# Shaping a nanobody against a PhnB-like protein

The target is a PhnB-like domain-containing protein.

Target sequence: MPVTLNPYLNFRGTAREALEFYHAIFGGTLNISTFADFQASESPADADLVMHGQIDGADGLTIMAADVPAHMEYHGISGVSVSISGDDDAVIRGYWNGLSDGATVLQPLEVAPWGDAFGMLLDRFGASWLVNISGTAA

Starting nanobody, numbered sequentially along the chain: QVQLVESGGGLVQPGGSLRLSCAASRSIAGFIAIGWYRQAPGKERESVASHFILLYTYYADSVKGRFTISRDNAKNTVYLQMNSLKPEDTAVYYCTTLYLRDGTPSWGQGTQVTVSS

Predicted complex (target, then binder):
Amino acid sequence: MPVTLNPYLNFRGTAREALEFYHAIFGGTLNISTFADFQASESPADADLVMHGQIDGADGLTIMAADVPAHMEYHGISGVSVSISGDDDAVIRGYWNGLSDGATVLQPLEVAPWGDAFGMLLDRFGASWLVNISGTAA
Amino acid sequence: QVQLVESGGGLVQPGGSLRLSCAASRSIAGFIAIGWYRQAPGKERESVASHFILLYTYYADSVKGRFTISRDNAKNTVYLQMNSLKPEDTAVYYCTTLYLRDGTPSWGQGTQVTVSS
Repeated sequence: MPVTLNPYLNFRGTAREALEFYHAIFGGTLNISTFADFQASESPADADLVMHGQIDGADGLTIMAADVPAHMEYHGISGVSVSISGDDDAVIRGYWNGLSDGATVLQPLEVAPWGDAFGMLLDRFGASWLVNISGTAA
Repeated sequence: QVQLVESGGGLVQPGGSLRLSCAASRSIAGFIAIGWYRQAPGKERESVASHFILLYTYYADSVKGRFTISRDNAKNTVYLQMNSLKPEDTAVYYCTTLYLRDGTPSWGQGTQVTVSS
């Protein structure tokens, strides 16, 4: 099996909503397993939490996520950004526009001094995104 | 397909200890979930202890403080240390795993634990 690399995002109770939001933006197949599916919840409140969820997109775009159970510490998502890069302006702007719904835009997606369009946002679930659209077609 | 082989079961008196082992044919570093279930005669299978991909560990209320799940990734082995055993711990104990890409859990054949005076 080939080596893969993808983000794994941790949430406190919002992983299902976040995965559904990302699925609407990136497409692909969404699979969610809960702690109840594995008989591994410490309370009824934990039963419906996402033990593991995954989006498998057509172009190898994979996003994984889970909820941190209530008894474990959760510090939010910090110090990490998910980066989307490429030269397909229309597709990448589509992703940006979708992610921007409810987001804090830290840097609008605009042409930067190095010639690419670049943007930064914190989405409504607390995940940080960087987007770069290359200005030169190959 | 992962192969799982449990060992370490047996007959023990109340208050005694046993250590179960589960040898896996694939690296256990890549599991979403790995752990132990048990089934007593006439009862449904229940989760006993599990490790999950985020290093979160679950224990059933009935075994908290008495049982400890652990693993040795170099040996591809998962352990269940069972202390202060009670007659109600009598069951067949199963090791189970779920890999990121497998879709459904794999199960071992089970090992019998009997707690009787």

Every structure here is predicted, and every verdict on binding is computed from those structures rather than measured.

## CDR2 and its neighboring loops

What does I32P+Y56F+L98I do, with one change in each of the binder's three binding loops, or CDRs? The predicted effect is negative. Proline restricts CDR1 and position 56 loses a hydroxyl, but neither this design nor the start docks reliably, so contacts offer no explanation.

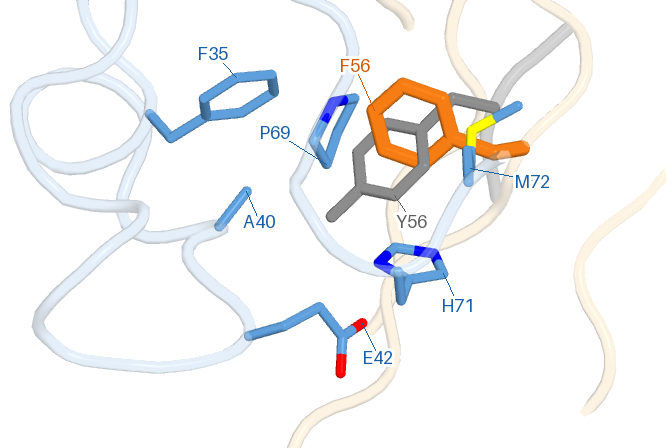
Y56F is shown near target Phe35, Glu42 and Pro69, with the old side chain gray, the new one orange and target residues blue. Dashes in these pictures mark polar contacts in a single prediction; only those that persist from model to model count as bonds in the text.

How about F52Y+Y58N+L98F? The calculation disfavors it. CDR2 gains a hydroxyl and loses a ring, CDR3 gains a ring, and the binder's placement stays uncertain.

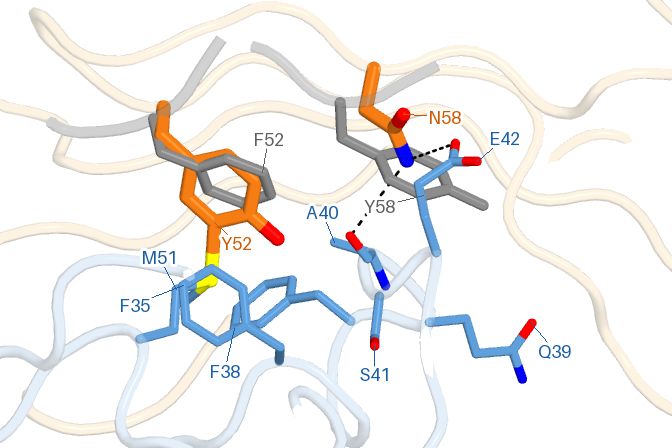
F52Y+Y58N appears beside target Phe35, Phe38 and Ala40.

What if CDR2 alone changes, through F52Y+I53W+L54Y+Y56M? This design is less likely to bind, by the model. A more aromatic loop still yields no dependable interface.

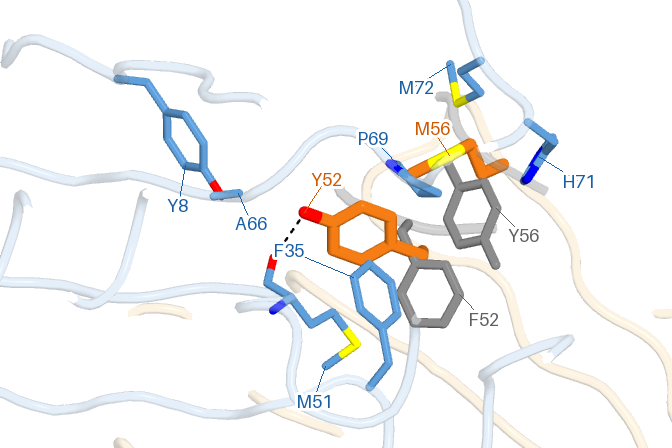
F52Y+Y56M is drawn with target Phe35, Met51 and Met72.

Where does F52E+I53S+R101L lead? It is predicted to impair binding. Two hydrophobic CDR2 residues turn polar and CDR3 loses a charge, with no settled complex to interpret.

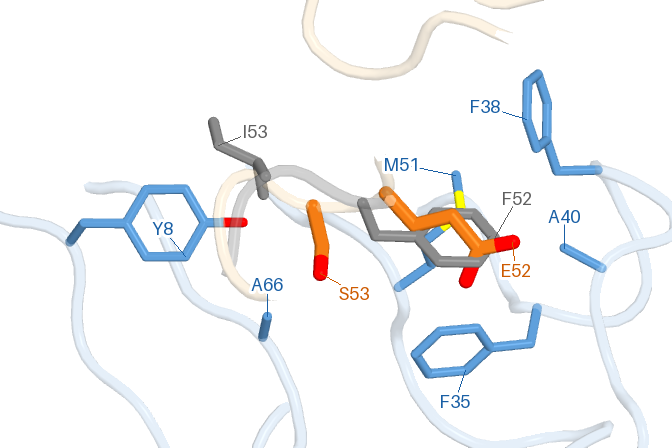
F52E+I53S is shown near target Tyr8, Phe35 and Phe38.

And F52M+R101K, which keeps one site hydrophobic and the other positive? It is predicted to be harmful. Once more, the docking is too uncertain to say why.

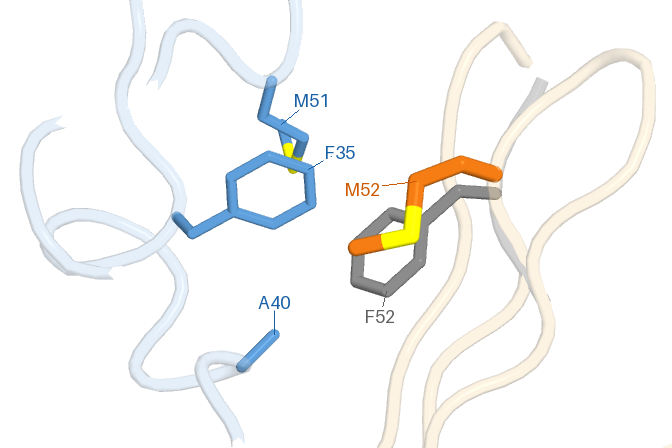
F52M appears with target Phe35, Ala40 and Met51.

How does L54M+Y58L+L98F fare? The predicted effect is negative. These hydrophobic replacements in CDR2 and CDR3 establish no clear binding mode, and the start remains the baseline.

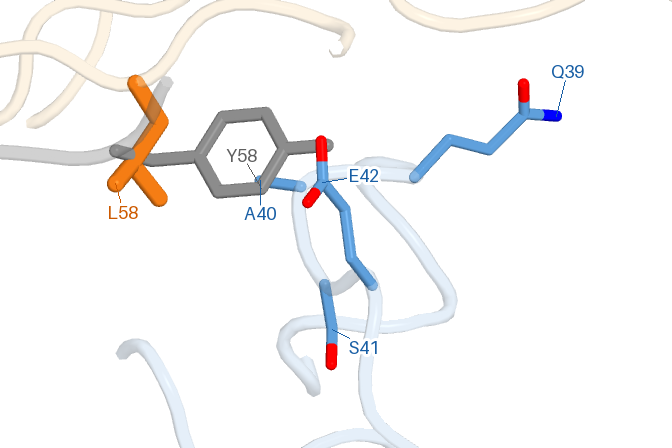
Y58L is drawn beside target Gln39, Ala40 and Ser41.

## CDR1 and the surrounding contacts

What happens when two side chains shrink in I32A+R101S? Binding is predicted to improve, and this becomes the baseline. The binder now has a credible placement, with its Ala32 against His52 on a target strand. Ser101 in CDR3 has no lasting partner. Removing bulk may let the loops approach, though neither change can be credited alone.

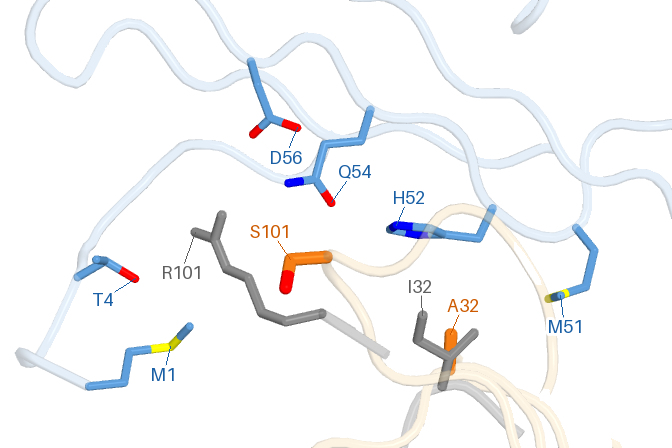
I32A+R101S is shown with target Met51, His52 and Gln54.

What follows from L54P+Y58G+G103Y+P105M? The calculation strongly disfavors it. In the baseline, binder Leu54 meets target Asn10, binder Tyr58 covers target Gln39 through Ser41, and binder Pro105 touches target Phe38. With all three replaced and a ring added at 103, reliable docking disappears.

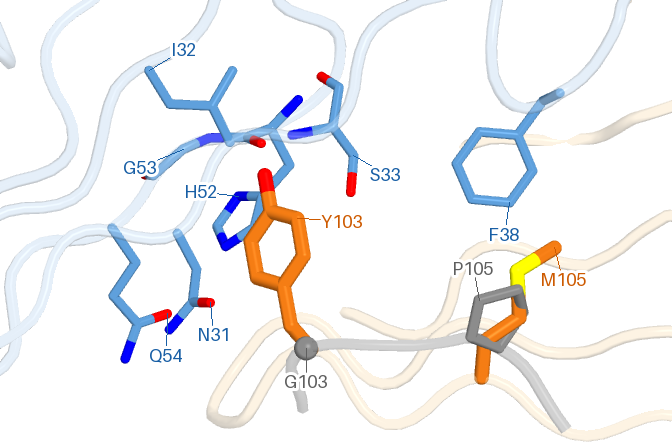
G103Y+P105M is overlaid on the earlier design's pose, near target Ser33, Phe38 and His52.

Does L54P+Y56R+Y58P+S101I help or hurt? The design is far less likely to bind, by the model, and has no clear placement. Binder Tyr56 normally lies among target Phe35, Pro69, His71 and Met72, hydrogen bonding to target Glu42 and the Ala40 backbone. Arginine may suit that largely nonpolar patch poorly, and two prolines could distort CDR2.

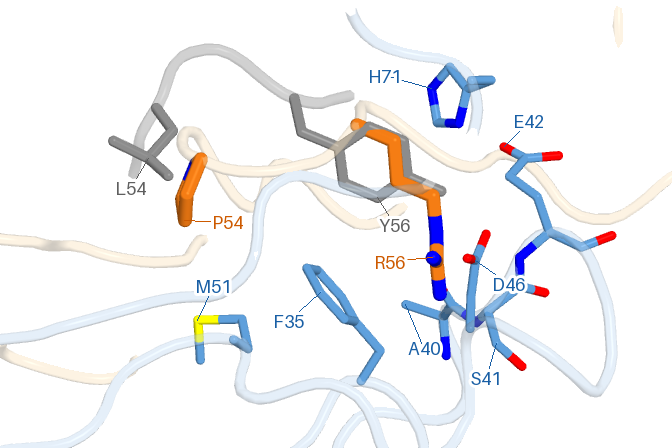
L54P+Y56R is overlaid on the earlier design's pose, near target Phe35, Glu42 and His71.

## CDR3 and the target's strands

What do you expect from S50F+L98M+L100K+G103F? The predicted effect is strongly positive, and all four changes enter the baseline. Where glycine had no steady partner, binder Phe103 spans two target strands, Asn31 through Ser33 and His52 through Gln54. Binder Phe50 newly reaches target Phe38, while binder Met98 keeps that same partner and adds target Ser33.

Binder Lys100 retains leucine's contact with target Met64 and adds packing and a backbone hydrogen bond with target His52. Nearby, binder Ser101 now hydrogen bonds to target Gln54. The new rings plausibly fill empty space, but the gain belongs to the whole set.

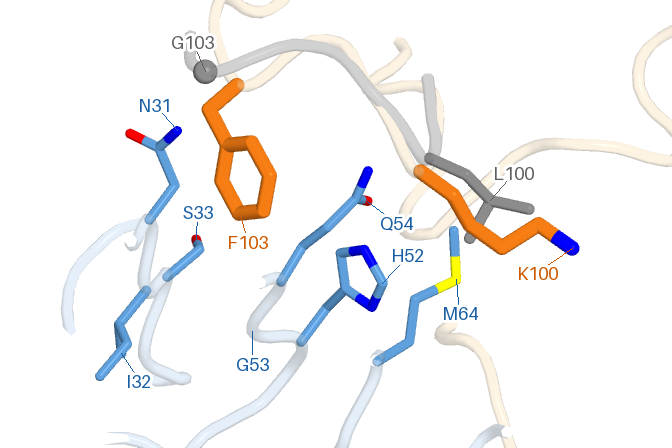
L100K+G103F appears with target Asn31, His52, Gln54 and Met64.

How does the model judge A32Q+Y59R+M98L+F103S? It is predicted to be very harmful. Binder Ser103 holds none of the ring's contacts, and binder Leu98 lets go of target Ser33. Binder Gln32 hydrogen bonds to that serine but loses target Met51, and the hydrogen bonds from binder Lys100 and Ser101 vanish. The new polar contact apparently cannot repay these losses.

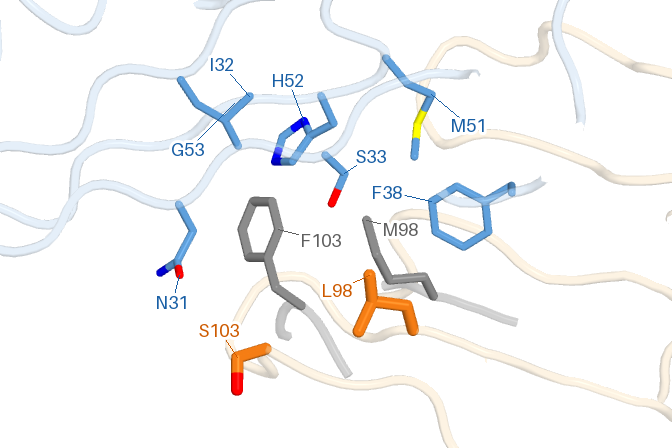
M98L+F103S is drawn with target Ser33, Phe38 and His52.

## CDR2 and the target's helix and loops

What comes of Y56L+Y58Q+F103T? Binding is predicted to be severely impaired. Binder Leu56 keeps target Phe35, Pro69 and Met72 but loses Glu42 and His71. Binder Gln58 lacks tyrosine's hydrogen bond to the target Gln39 backbone, and binder Thr103 reaches only target Asn31. Broad rings seem to cover these surfaces better than smaller side chains.

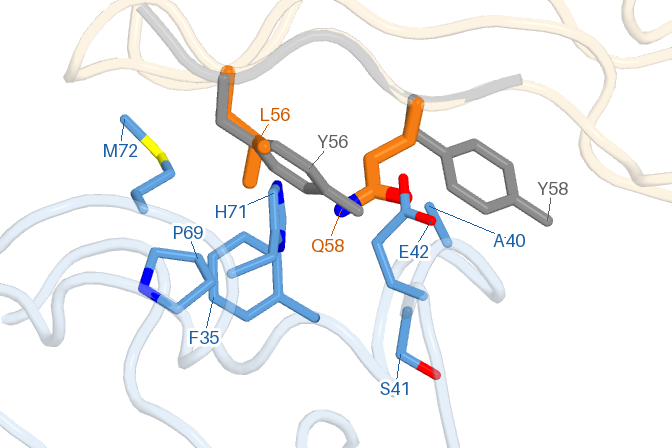
Y56L+Y58Q is shown beside target Phe35, Glu42 and His71.

Does A32G+T57R+Y59D matter? Yes, the calculation strongly disfavors it. Binder positions 57 and 59 only graze target Glu42, before and after. Binder Gly32, however, loses target His52 and merely brushes Met51, while binder Lys100 loses its backbone hydrogen bond and Leu54 leaves target Asn10. Alanine's methyl may help seat the loops, although the new charges could also contribute.

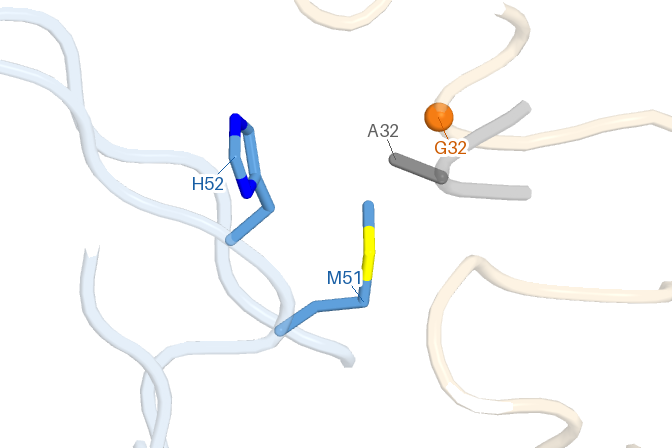
A32G appears next to target Met51 and His52.

What about F50D+F52V+I53L+Y59M? The predicted effect is strongly negative, and the binder can no longer be placed reliably. In the baseline, its Phe50 and Phe52 both meet Phe38 on the target's helix, with Phe52 also touching target Phe35, Ala40 and Met51. Binder Ile53 rests on target Tyr8. Putting a charge and a short valine into this hydrophobic cluster probably disrupts it.

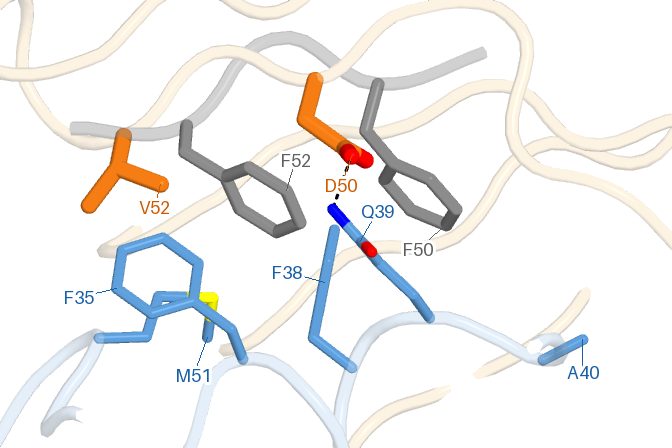
F50D+F52V is drawn with target Phe35, Phe38 and Met51.

## Across CDR2 and CDR3

Which way does Y56F+S101R+F103L go? The design is much less likely to bind, by the model. Binder Arg101 trades a hydrogen bond with target Gln54 for bonds to target Thr4 and Asn6, plus a salt bridge to Asp56. Yet binder Phe56 loses target Glu42 and His71, binder Leu103 keeps only target Asn31 and Gln54, and binder Lys100 loses its backbone bond. Added polar contacts again seem unable to offset the losses.

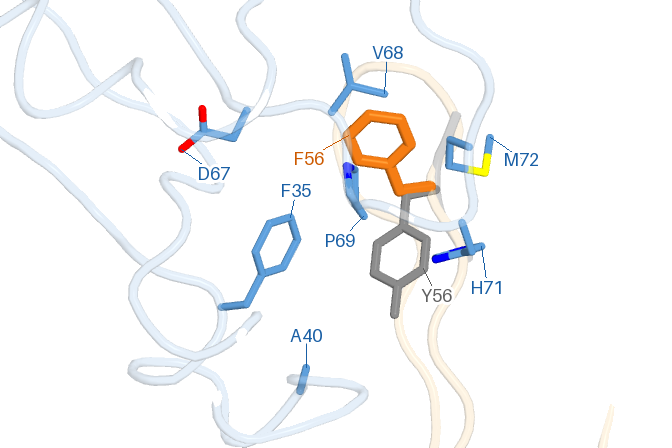
Y56F is shown among target Phe35, Pro69, His71 and Met72.

What would L55G+Y99D+P105Q do? It is predicted to be helpful and becomes the baseline. None of the old residues holds the target steadily, and of the new ones only Gln105 grazes it, at Phe38. Binder Ser101 now bonds to target Gln54 through a backbone hydrogen bond. These small shifts do not clearly explain the gain.

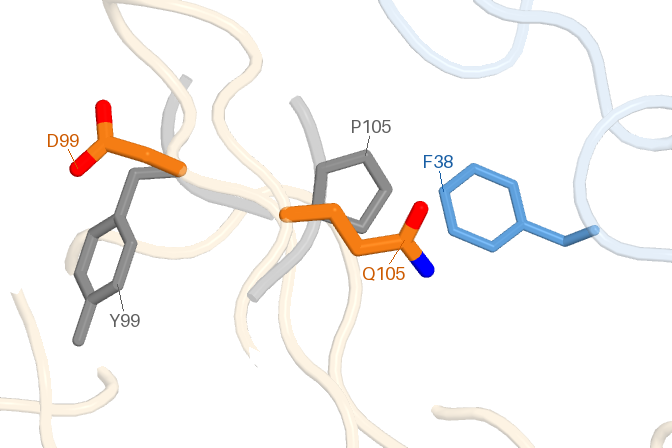
Y99D+P105Q appears with target Phe38.

How does I53P+Y58L+F103K compare? It is strongly disfavored by the calculation, with no trustworthy docking. The replaced residues contact target Tyr8, the stretch from Gln39 to Ser41, and the strands around Ser33 and His52. Disturbing three separate footholds together is the likely cost.

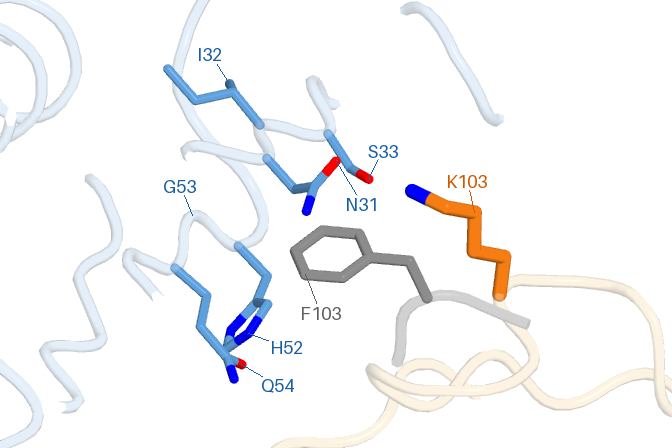
F103K is drawn beside target Asn31, Ser33 and His52.

And what of F52L+I53R+L54F+K100S? It is predicted to impair binding greatly. Binder Arg53 adds a hydrogen bond to target Tyr8, and binder Phe54 leaves that tyrosine while reaching target Val68, Pro69 and Met72. But binder Leu52 loses target Phe38 and Ala40, and binder Ser100 loses target Met64, suggesting that the original packing is worth more.

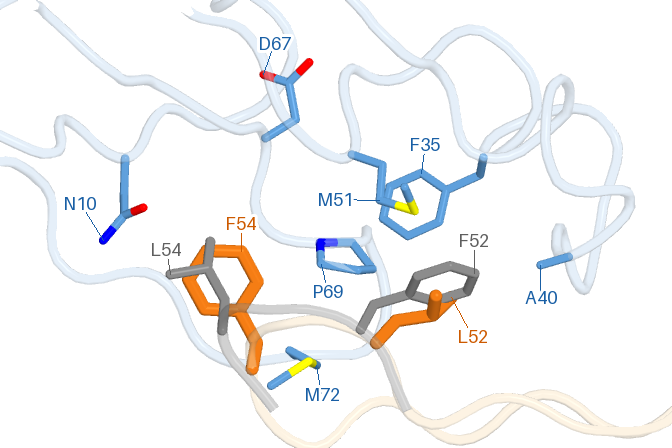
F52L+L54F is shown with target Asn10, Phe35, Met51 and Pro69.

## The whole interface

The best design carries I32A+R101S, S50F+L98M+L100K+G103F and L55G+Y99D+P105Q. By the model, it is far more likely to bind than the start, and its interface is predicted with confidence.

Final sequence: QVQLVESGGGLVQPGGSLRLSCAASRSIAGFAAIGWYRQAPGKERESVAFHFILGYTYYADSVKGRFTISRDNAKNTVYLQMNSLKPEDTAVYYCTTMDKSDFTQSWGQGTQVTVSS

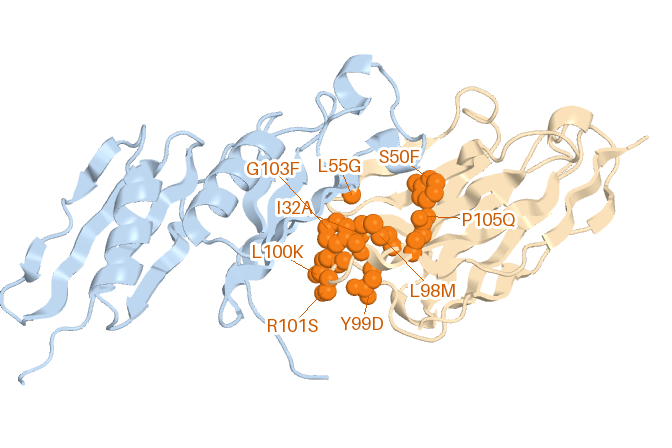
The final complex shows the target in pale blue and the binder in pale orange, with side chains that differ from the start as orange spheres.

So what does this target want? The predictions favor aromatic coverage: binder Phe50 and Phe52 around target Phe38, Tyr56 against the target's Phe35 and Pro69 patch, Tyr58 along target Gln39 through Ser41, and Phe103 across the target's strands. Aliphatic binder Ile53 and Leu54 cover target Tyr8.

Around target His52, they favor a binder with small Ala32, flexible Met98 and long Lys100, with backbone hydrogen bonds from Lys100 and Ser101. The binder's framework takes part too: Tyr37 and Ser47 hydrogen bond to the target backbone at Phe38 and Gln39, and Lys64 forms a salt bridge with target Glu42.

The predictions disfavor designs that shrink or charge the aromatic positions, put proline in CDR2, or trade packing for scattered polar contacts. Because every design changes several residues at once, these preferences for individual positions remain inferences.